Substitutions in a nanobody designed against a GST N-terminal domain-containing protein

The target was a GST N-terminal domain-containing protein from Gammaproteobacteria.

Target sequence: MPTTENLALYHYNACPFCAMTRQALKHFKLNVEQRDIQRHRPYRQQLVKGGGRAQVPCLRIEHDNGRVEWLYESRDIIDYLRDVSRAAA

Starting nanobody, numbered sequentially along the chain: QLQLVESGGGLVQPGGSLRLSCAASGFTLHHYFMAWVRQPHGKGLEYIATIYPELNLEWYSDSVKGRFTISRDNAKNTLYLQMNSLKPEDTAMYYCAKTSSDEFGRPRIDYKGQGTQVTVSS

Predicted structure:
Amino acid sequence: MPTTENLALYHYNACPFCAMTRQALKHFKLNVEQRDIQRHRPYRQQLVKGGGRAQVPCLRIEHDNGRVEWLYESRDIIDYLRDVSRAAA
Amino acid sequence: QLQLVESGGGLVQPGGSLRLSCAASGFTLHHYFMAWVRQPHGKGLEYIATIYPELNLEWYSDSVKGRFTISRDNAKNTLYLQMNSLKPEDTAMYYCAKTSSDEFGRPRIDYKGQGTQVTVSS
Repeated sequence: MPTTENLALYHYNACPFCAMTRQALKHFKLNVEQRDIQRHRPYRQQLVKGGGRAQVPCLRIEHDNGRVEWLYESRDIIDYLRDVSRAAA
Repeated sequence: QLQLVESGGGLVQPGGSLRLSCAASGFTLHHYFMAWVRQPHGKGLEYIATIYPELNLEWYSDSVKGRFTISRDNAKNTLYLQMNSLKPEDTAMYYCAKTSSDEFGRPRIDYKGQGTQVTVSS
């Protein structure tokens, strides 16, 4: 199984775009940590402090050089996950 | 220019079925989140189904889950809504929409068509 230890998905259960992004993870067979911002207040605080706003879905990407990227747009998140999936294949 | 044209609405008895179509022009729906939204007379818009056609990712509201199916034909650049087990509460104007998320992860309409009326009555 490919690992994606450098990735975390910020989401909440009832969010339609989050639900479709979680389906994309299954489609690409990626095991990405899911951080529910409604169930765990520190995750919401991380998202706002690091990314600048409470918008979900958001993919946190820790790059090899330690730089952290916060990727917000659902289409962009799915494109990134596709690229991760292809590199792991 | 962007254009979404809905069709397939009409009068149907409770328990019946209808299939709505939405012909898109001016953009390729395959690359965008698309939705069906409805508006009962005198009421607000309700998001009922959303699709990301490229990966066939789908979401349904609780009010239609299990009864309605969103789909598309990429070659025809057309979105569909199969509506089964129709109820009087499903009576509304139905719109096809290009959609995205707002700052709270809720659906937002970027563009919608003129709509097609669905009436479920004895």

No binder described here was made or assayed; all structures and binding effects were computed predictions.

For the first candidate, T99Y+R106Y, the predicted verdict was much worse binding. Binder T99 had only grazed target F17, whereas Y99 lay against it, and Y106 lost the arginine's marginal contact with target Y12. Binder S101 and P107 also separated from target F17 and P16, respectively, suggesting that added bulk displaced the surrounding loop. The starting nanobody remained the parent sequence, the best design so far and the basis for the next candidate.

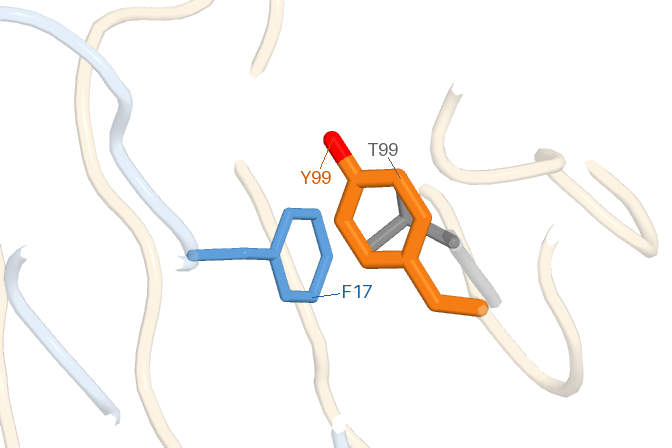
T99Y beside target F17, with the old side chain in gray, the new one in orange and the target in blue. Each close-up shows one of several predicted models, with close polar atoms joined by dashes; the text follows the consensus of the predictions, so the two can differ.

F33N+G105V was predicted to be highly unfavorable for binding and was discarded. Binder F33 had rested against target F17, M20, S74 and R75, while G105 lightly brushed target Y12, C15, P16, F17 and V56. The candidate could not be placed reliably on the target, so loss of the aromatic ring and crowding by valine were only possible explanations.

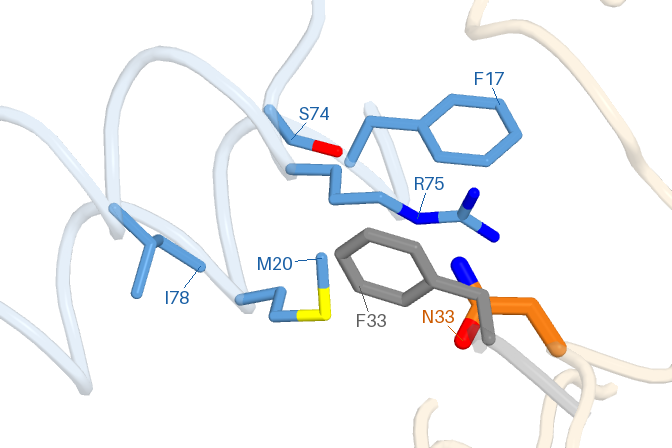
F33N with target F17, M20, S74, R75 and I78.

S101G+F104E was expected to weaken binding and was not retained. Binder E104 formed a salt bridge with target R44 and met A54, replacing a backbone hydrogen bond to target Y12. However, G101 kept little of the serine's contact with target F17, and binder P107 left target P16 and F17. The new charge pair and gains elsewhere apparently did not compensate.

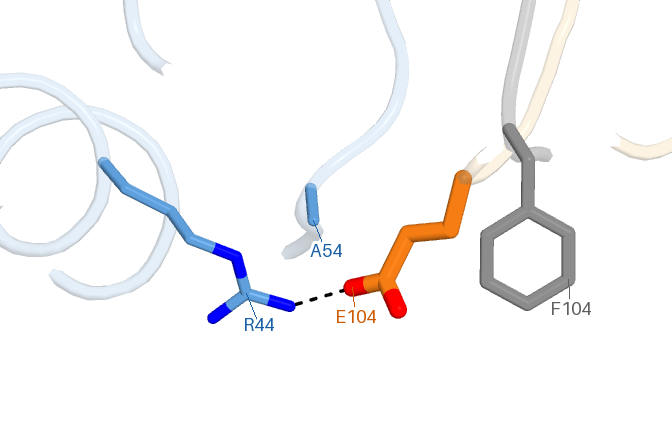
F104E with target R44 and A54.

For Y52V+E103Y+R106N, computed binding deteriorated sharply relative to the parent sequence, which was kept. Binder V52 retained target I78 and added M20, Y103 engaged target R53 through V56 far more closely than glutamate had, and position 106 stayed peripheral. Binder E54 lost its salt bridge to target R82, and binder L57 left target M20, but the contacts did not clearly account for so large a decline.

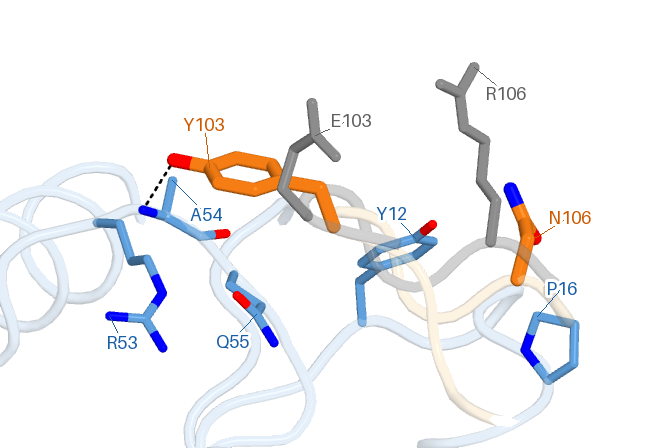
E103Y and R106N with target Y12, P16, R53, A54 and Q55.

Against the parent sequence, H31S was predicted to give a better binder, and it was carried forward. Both histidine and serine hydrogen-bonded to target R75 through the binder backbone, an interaction that needs no particular side chain. The unchanged contact did not explain the gain.

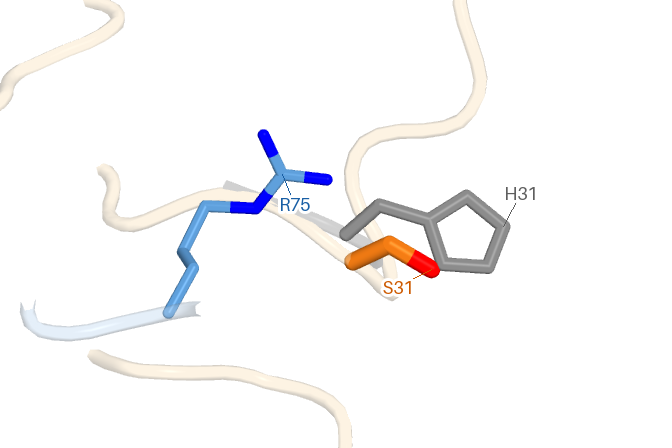
H31S beside target R75.

The modelled verdict on G105P was worse binding, and it was set aside. In the parent sequence, binder G105 now made main-chain hydrogen bonds with target F17 and V56; P105 held no persistent contact. Proline lacks an amide hydrogen and restricts the backbone, which probably conflicted with this loop arrangement. Binder D102 moved against target F17 and P57, while binder S31 lost its bond to target R75.

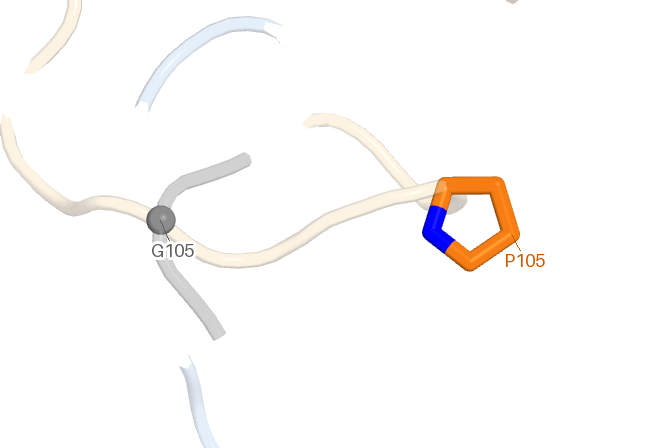
G105P, with the old binder superimposed on the new pose and no target residue near enough to draw.

E54R+D102M+F104Y was predicted to be favorable for binding and became the parent sequence. Binder R54 exchanged the glutamate's salt bridge with target R82 for one with D79, although the positive R82 remained nearby. Binder D102 had scarcely reached the target, whereas M102 lay against target Y12, C15 and P16 and made a main-chain hydrogen bond with V56. Binder Y104 met target A54, replacing a backbone bond to Y12. Flexible, nonpolar methionine plausibly suited its largely hydrophobic surroundings, but the gain could not be assigned to one substitution.

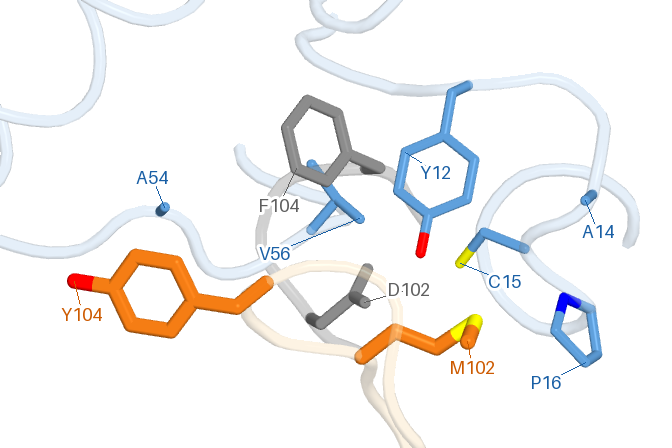
D102M and F104Y with target Y12, A14, C15, P16, A54 and V56, the old binder superimposed on the new pose.

The expectation for Y52N+L57I was weaker binding, and neither substitution was kept. Binder Y52 had leaned on target R75, but N52 contacted M20 instead; I57 retained target Q23 and lost M20. Binder E58 also lost its backbone bond to target Q23. Removing an aromatic ring from beside arginine, or introducing a beta-branched residue next to that bond, may have contributed.

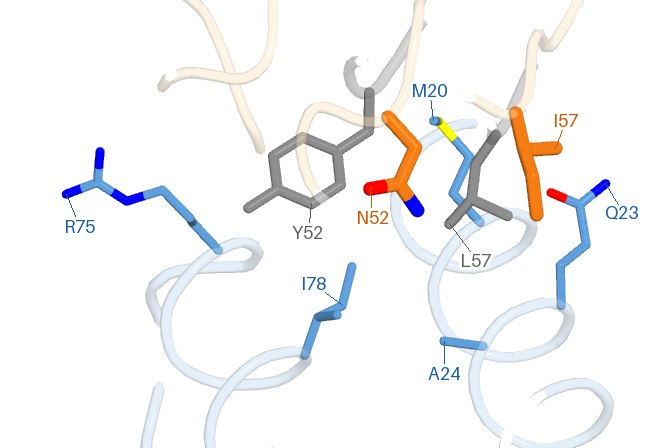
Y52N and L57I with target M20, Q23, A24, R75 and I78.

With T99E, predicted binding fell steeply relative to the parent sequence, so threonine stayed. Binder E99 gained a salt bridge to target R75 but gave up contact with target F17, and neighboring binder S100 lost its backbone bond to target S74. The cost of placing a carboxylate near a hydrophobic surface may have exceeded the benefit of pairing it.

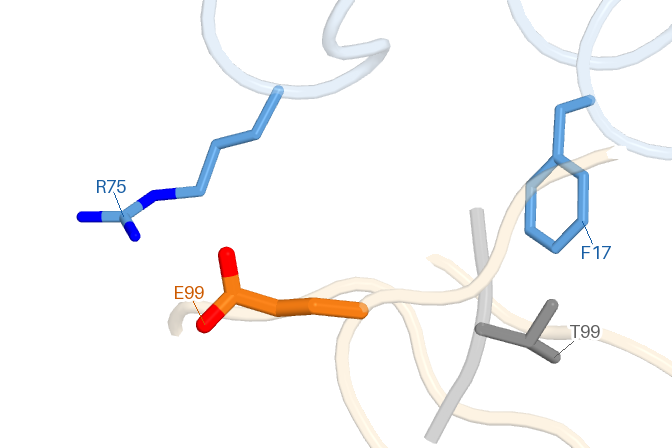
T99E with target F17 and R75.

Compared with the parent sequence, M102Q was predicted to yield a much poorer binder and was rejected. Binder Q102 preserved the contacts with target Y12 and C15 and the main-chain bond with V56, and even added a hydrogen bond to Y12. It lost target P16, however, and binder E103 left target Q55. Because the two side chains are similar in length, this single substitution suggested that methionine's nonpolar character mattered.

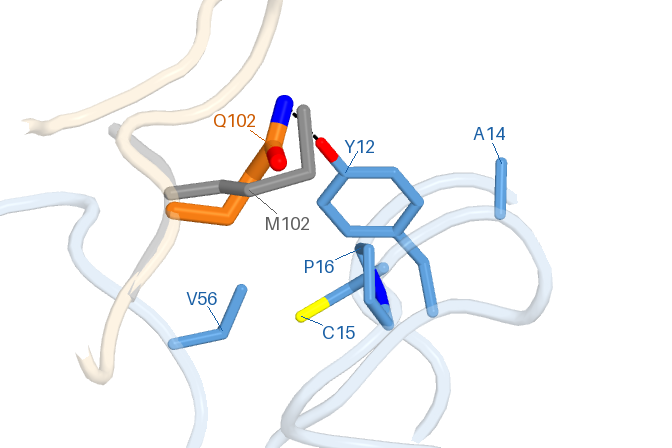
M102Q with target Y12, A14, C15, P16 and V56.

For Y32R+G105P, the computed verdict was improved binding, and both substitutions were carried forward. Binder R32 lay against target R75 as tyrosine had, despite their shared positive charge. Position 105 only skimmed target Y12 before and after, so proline no longer had main-chain bonds to the target to disrupt. Binder E103 gained a hydrogen bond to the target A54 backbone, and binder Y104 shifted its packing from target A54 to Y12 and I37. Proline may have stabilized this loop arrangement, although its effect was not separated from that of R32.

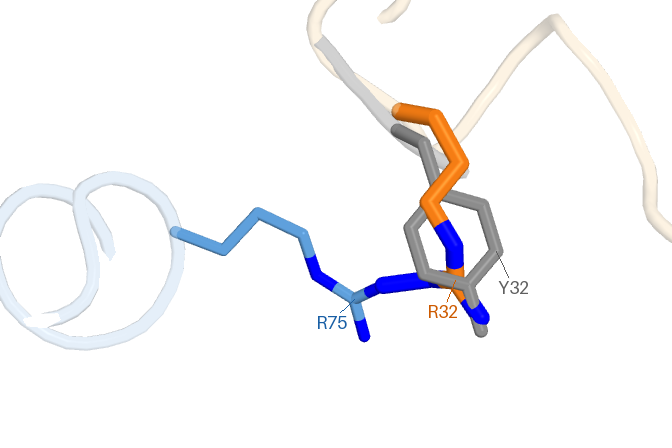
Y32R beside target R75.

Y104F was predicted to be about neutral for binding, and tyrosine was retained. Both binder residues nestled among target Y12, I37, Q38 and R44 and made a main-chain bond with target A54. Only the hydrogen bond to target R44 disappeared, implying that the tyrosine hydroxyl added little.

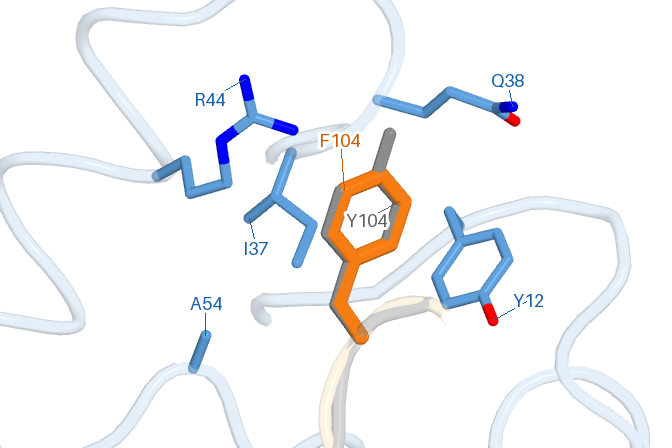
Y104F with target Y12, I37, Q38, R44 and A54.

L57Y+R108Y was expected to weaken binding greatly and was dropped. Binder Y57 stayed against target M20 and hydrogen-bonded to the backbone of target P16 and M20, but left Q23. Binder Y108 lost the arginine's hydrogen bond and packing with target Q55. Binder S31 and R32 also disengaged from target R75, suggesting a wider shift across the interface.

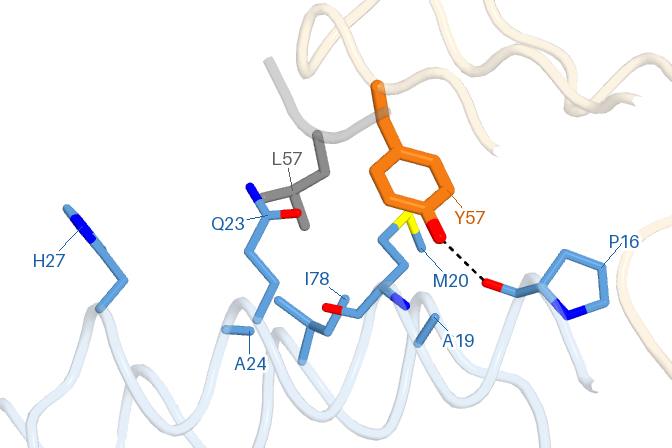
L57Y with target P16, A19, M20, Q23, A24, H27 and I78.

With S31R, modelled binding stayed essentially level with the parent sequence, which was retained. The binder's backbone hydrogen bond to target R75 persisted. Since arginine did about as well as serine, small size alone was unlikely to explain serine's earlier advantage over histidine.

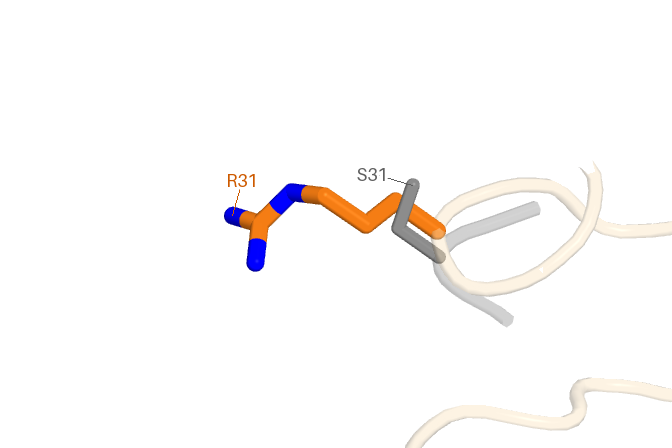
S31R, with no target residue within drawing distance.

Against the parent sequence, E58L was predicted to leave the binder about unchanged, and it was not adopted. Binder position 58 bonded to target Q23 through its backbone with either side chain, which probably explained the tolerance. The salt bridge between binder R54 and target D79 vanished without evident cost.

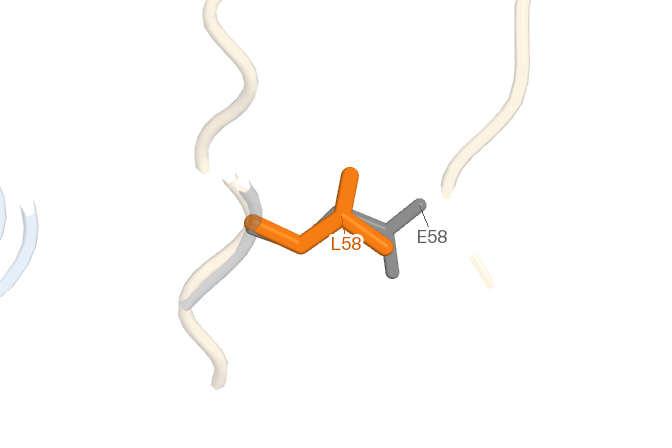
E58L, with no target residue close enough to show.

The predicted verdict on L57F+S100A was far worse binding, and the pair was discarded. Binder F57 added target A19 to the leucine's contacts with M20 and Q23, while A100 lost the serine's backbone bond to target S74. Binder S31 and R32 again detached from target R75. An aromatic ring at position 57 may have tilted the binder, although neither aromatic substitution there was examined alone.

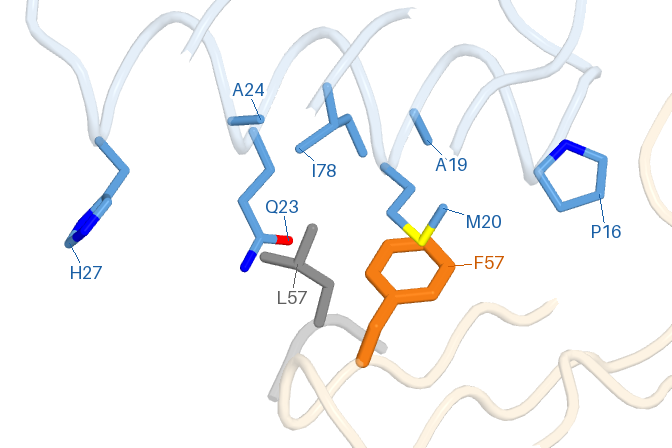
L57F with target P16, A19, M20, Q23, A24, H27 and I78.

T50L+R54N+S100Y was computed to be strongly unfavorable for binding and was not kept. Binder L50 added target M20 to the threonine's contacts with P16 and F17. Binder N54 lost the salt bridge to target D79, and Y100 lost the backbone bond to target S74, only brushing F17. Since that bridge had seemed dispensable with E58L, disruption at position 100 or crowding at position 50 was a plausible, unproven cause.

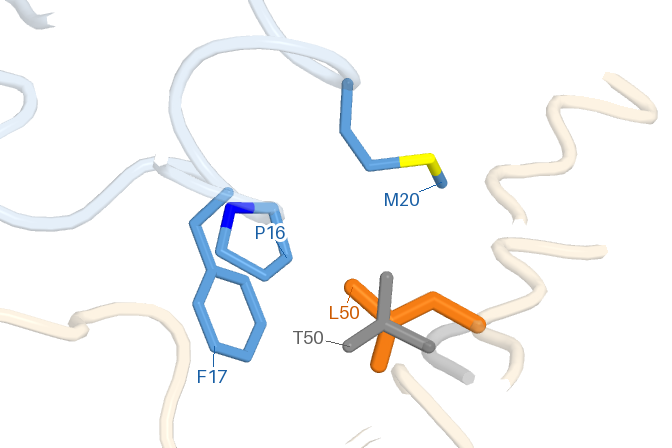
T50L with target P16, F17 and M20.

T99Y alone was expected to weaken binding severely and was rejected. Binder T99 had sat against target F17, but no dependable model of the complex emerged with tyrosine. The result agreed with the first candidate and suggested that this position had little room for a large ring.

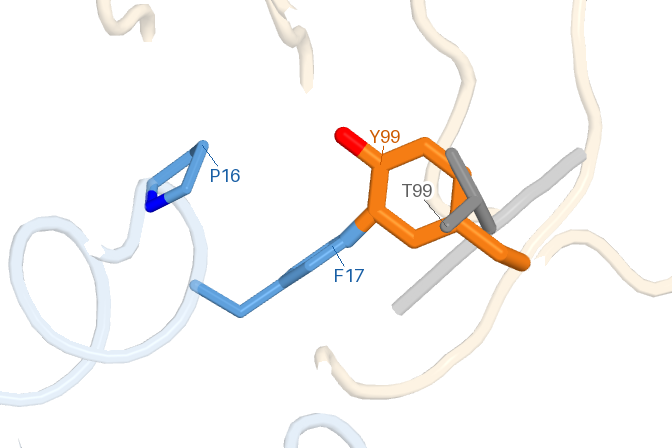
T99Y with target P16 and F17.

For F33N+I51G+T99W, predicted binding deteriorated greatly relative to the parent sequence, which stood. Binder F33 had contacted target F17, M20, S74, R75 and I78; I51 had grazed target M20, and T99 had adjoined target F17. The candidate's placement was too uncertain to interpret. Ring loss at position 33, flexibility at 51 and bulk at 99 could each have contributed.

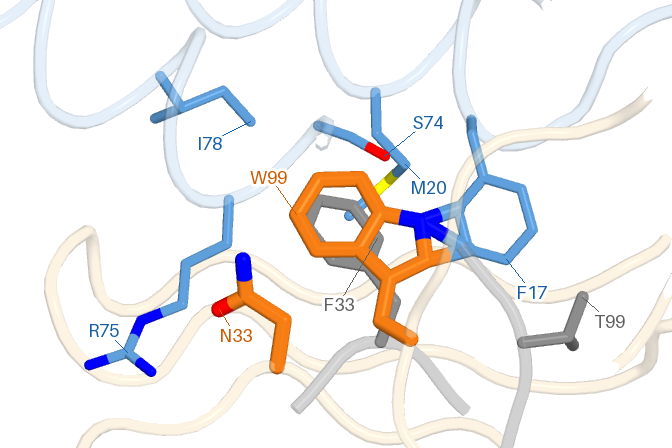
F33N and T99W with target F17, M20, S74, R75 and I78.

The best design overall carried H31S+Y32R+E54R+D102M+F104Y+G105P. It was predicted to bind far better than the starting nanobody, and its interface was modelled with confidence.

Final sequence: QLQLVESGGGLVQPGGSLRLSCAASGFTLHSRFMAWVRQPHGKGLEYIATIYPRLNLEWYSDSVKGRFTISRDNAKNTLYLQMNSLKPEDTAMYYCAKTSSMEYPRPRIDYKGQGTQVTVSS

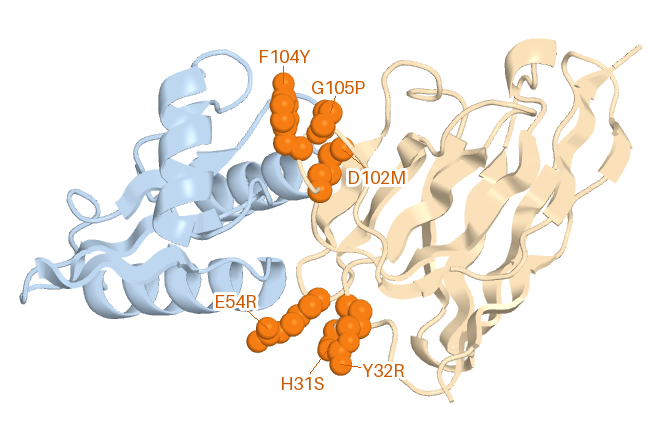
The whole final complex, with the target in pale blue, the binder in pale orange and side chains that differ from the start as orange spheres.

Taken together, the predictions favored a binder that covered target P16, F17 and M20 with aromatic residues and compact threonines, supplied by binder F33, Y47, W59, T50 and T99, with leucine at binder position 57 against target M20 and Q23. The target helix bearing S74, R75 and I78 was met by the rings of binder F33 and Y52 and by backbone bonds from binder S31 and S100. At the target loops, the models favored nonpolar methionine at binder position 102 against target Y12, C15 and P16, and accepted tyrosine or phenylalanine at 104, while binder S101, E103 and R108 hydrogen-bonded to target A54 or Q55. Binder positions 31 and 58, which bonded through their backbones, allowed some variety.

The predictions disfavored a large ring or negative charge at binder position 99 and polar glutamine at 102. Less certainly, because they appeared only in combinations, they disfavored asparagine at 33, aromatic residues at 57 and replacement of Y52 or S100. Proline at 105 was accommodated only when the glycine it replaced made no main-chain bonds to the target. New salt bridges or hydrogen bonds often failed to improve predicted binding when existing hydrophobic contacts were lost.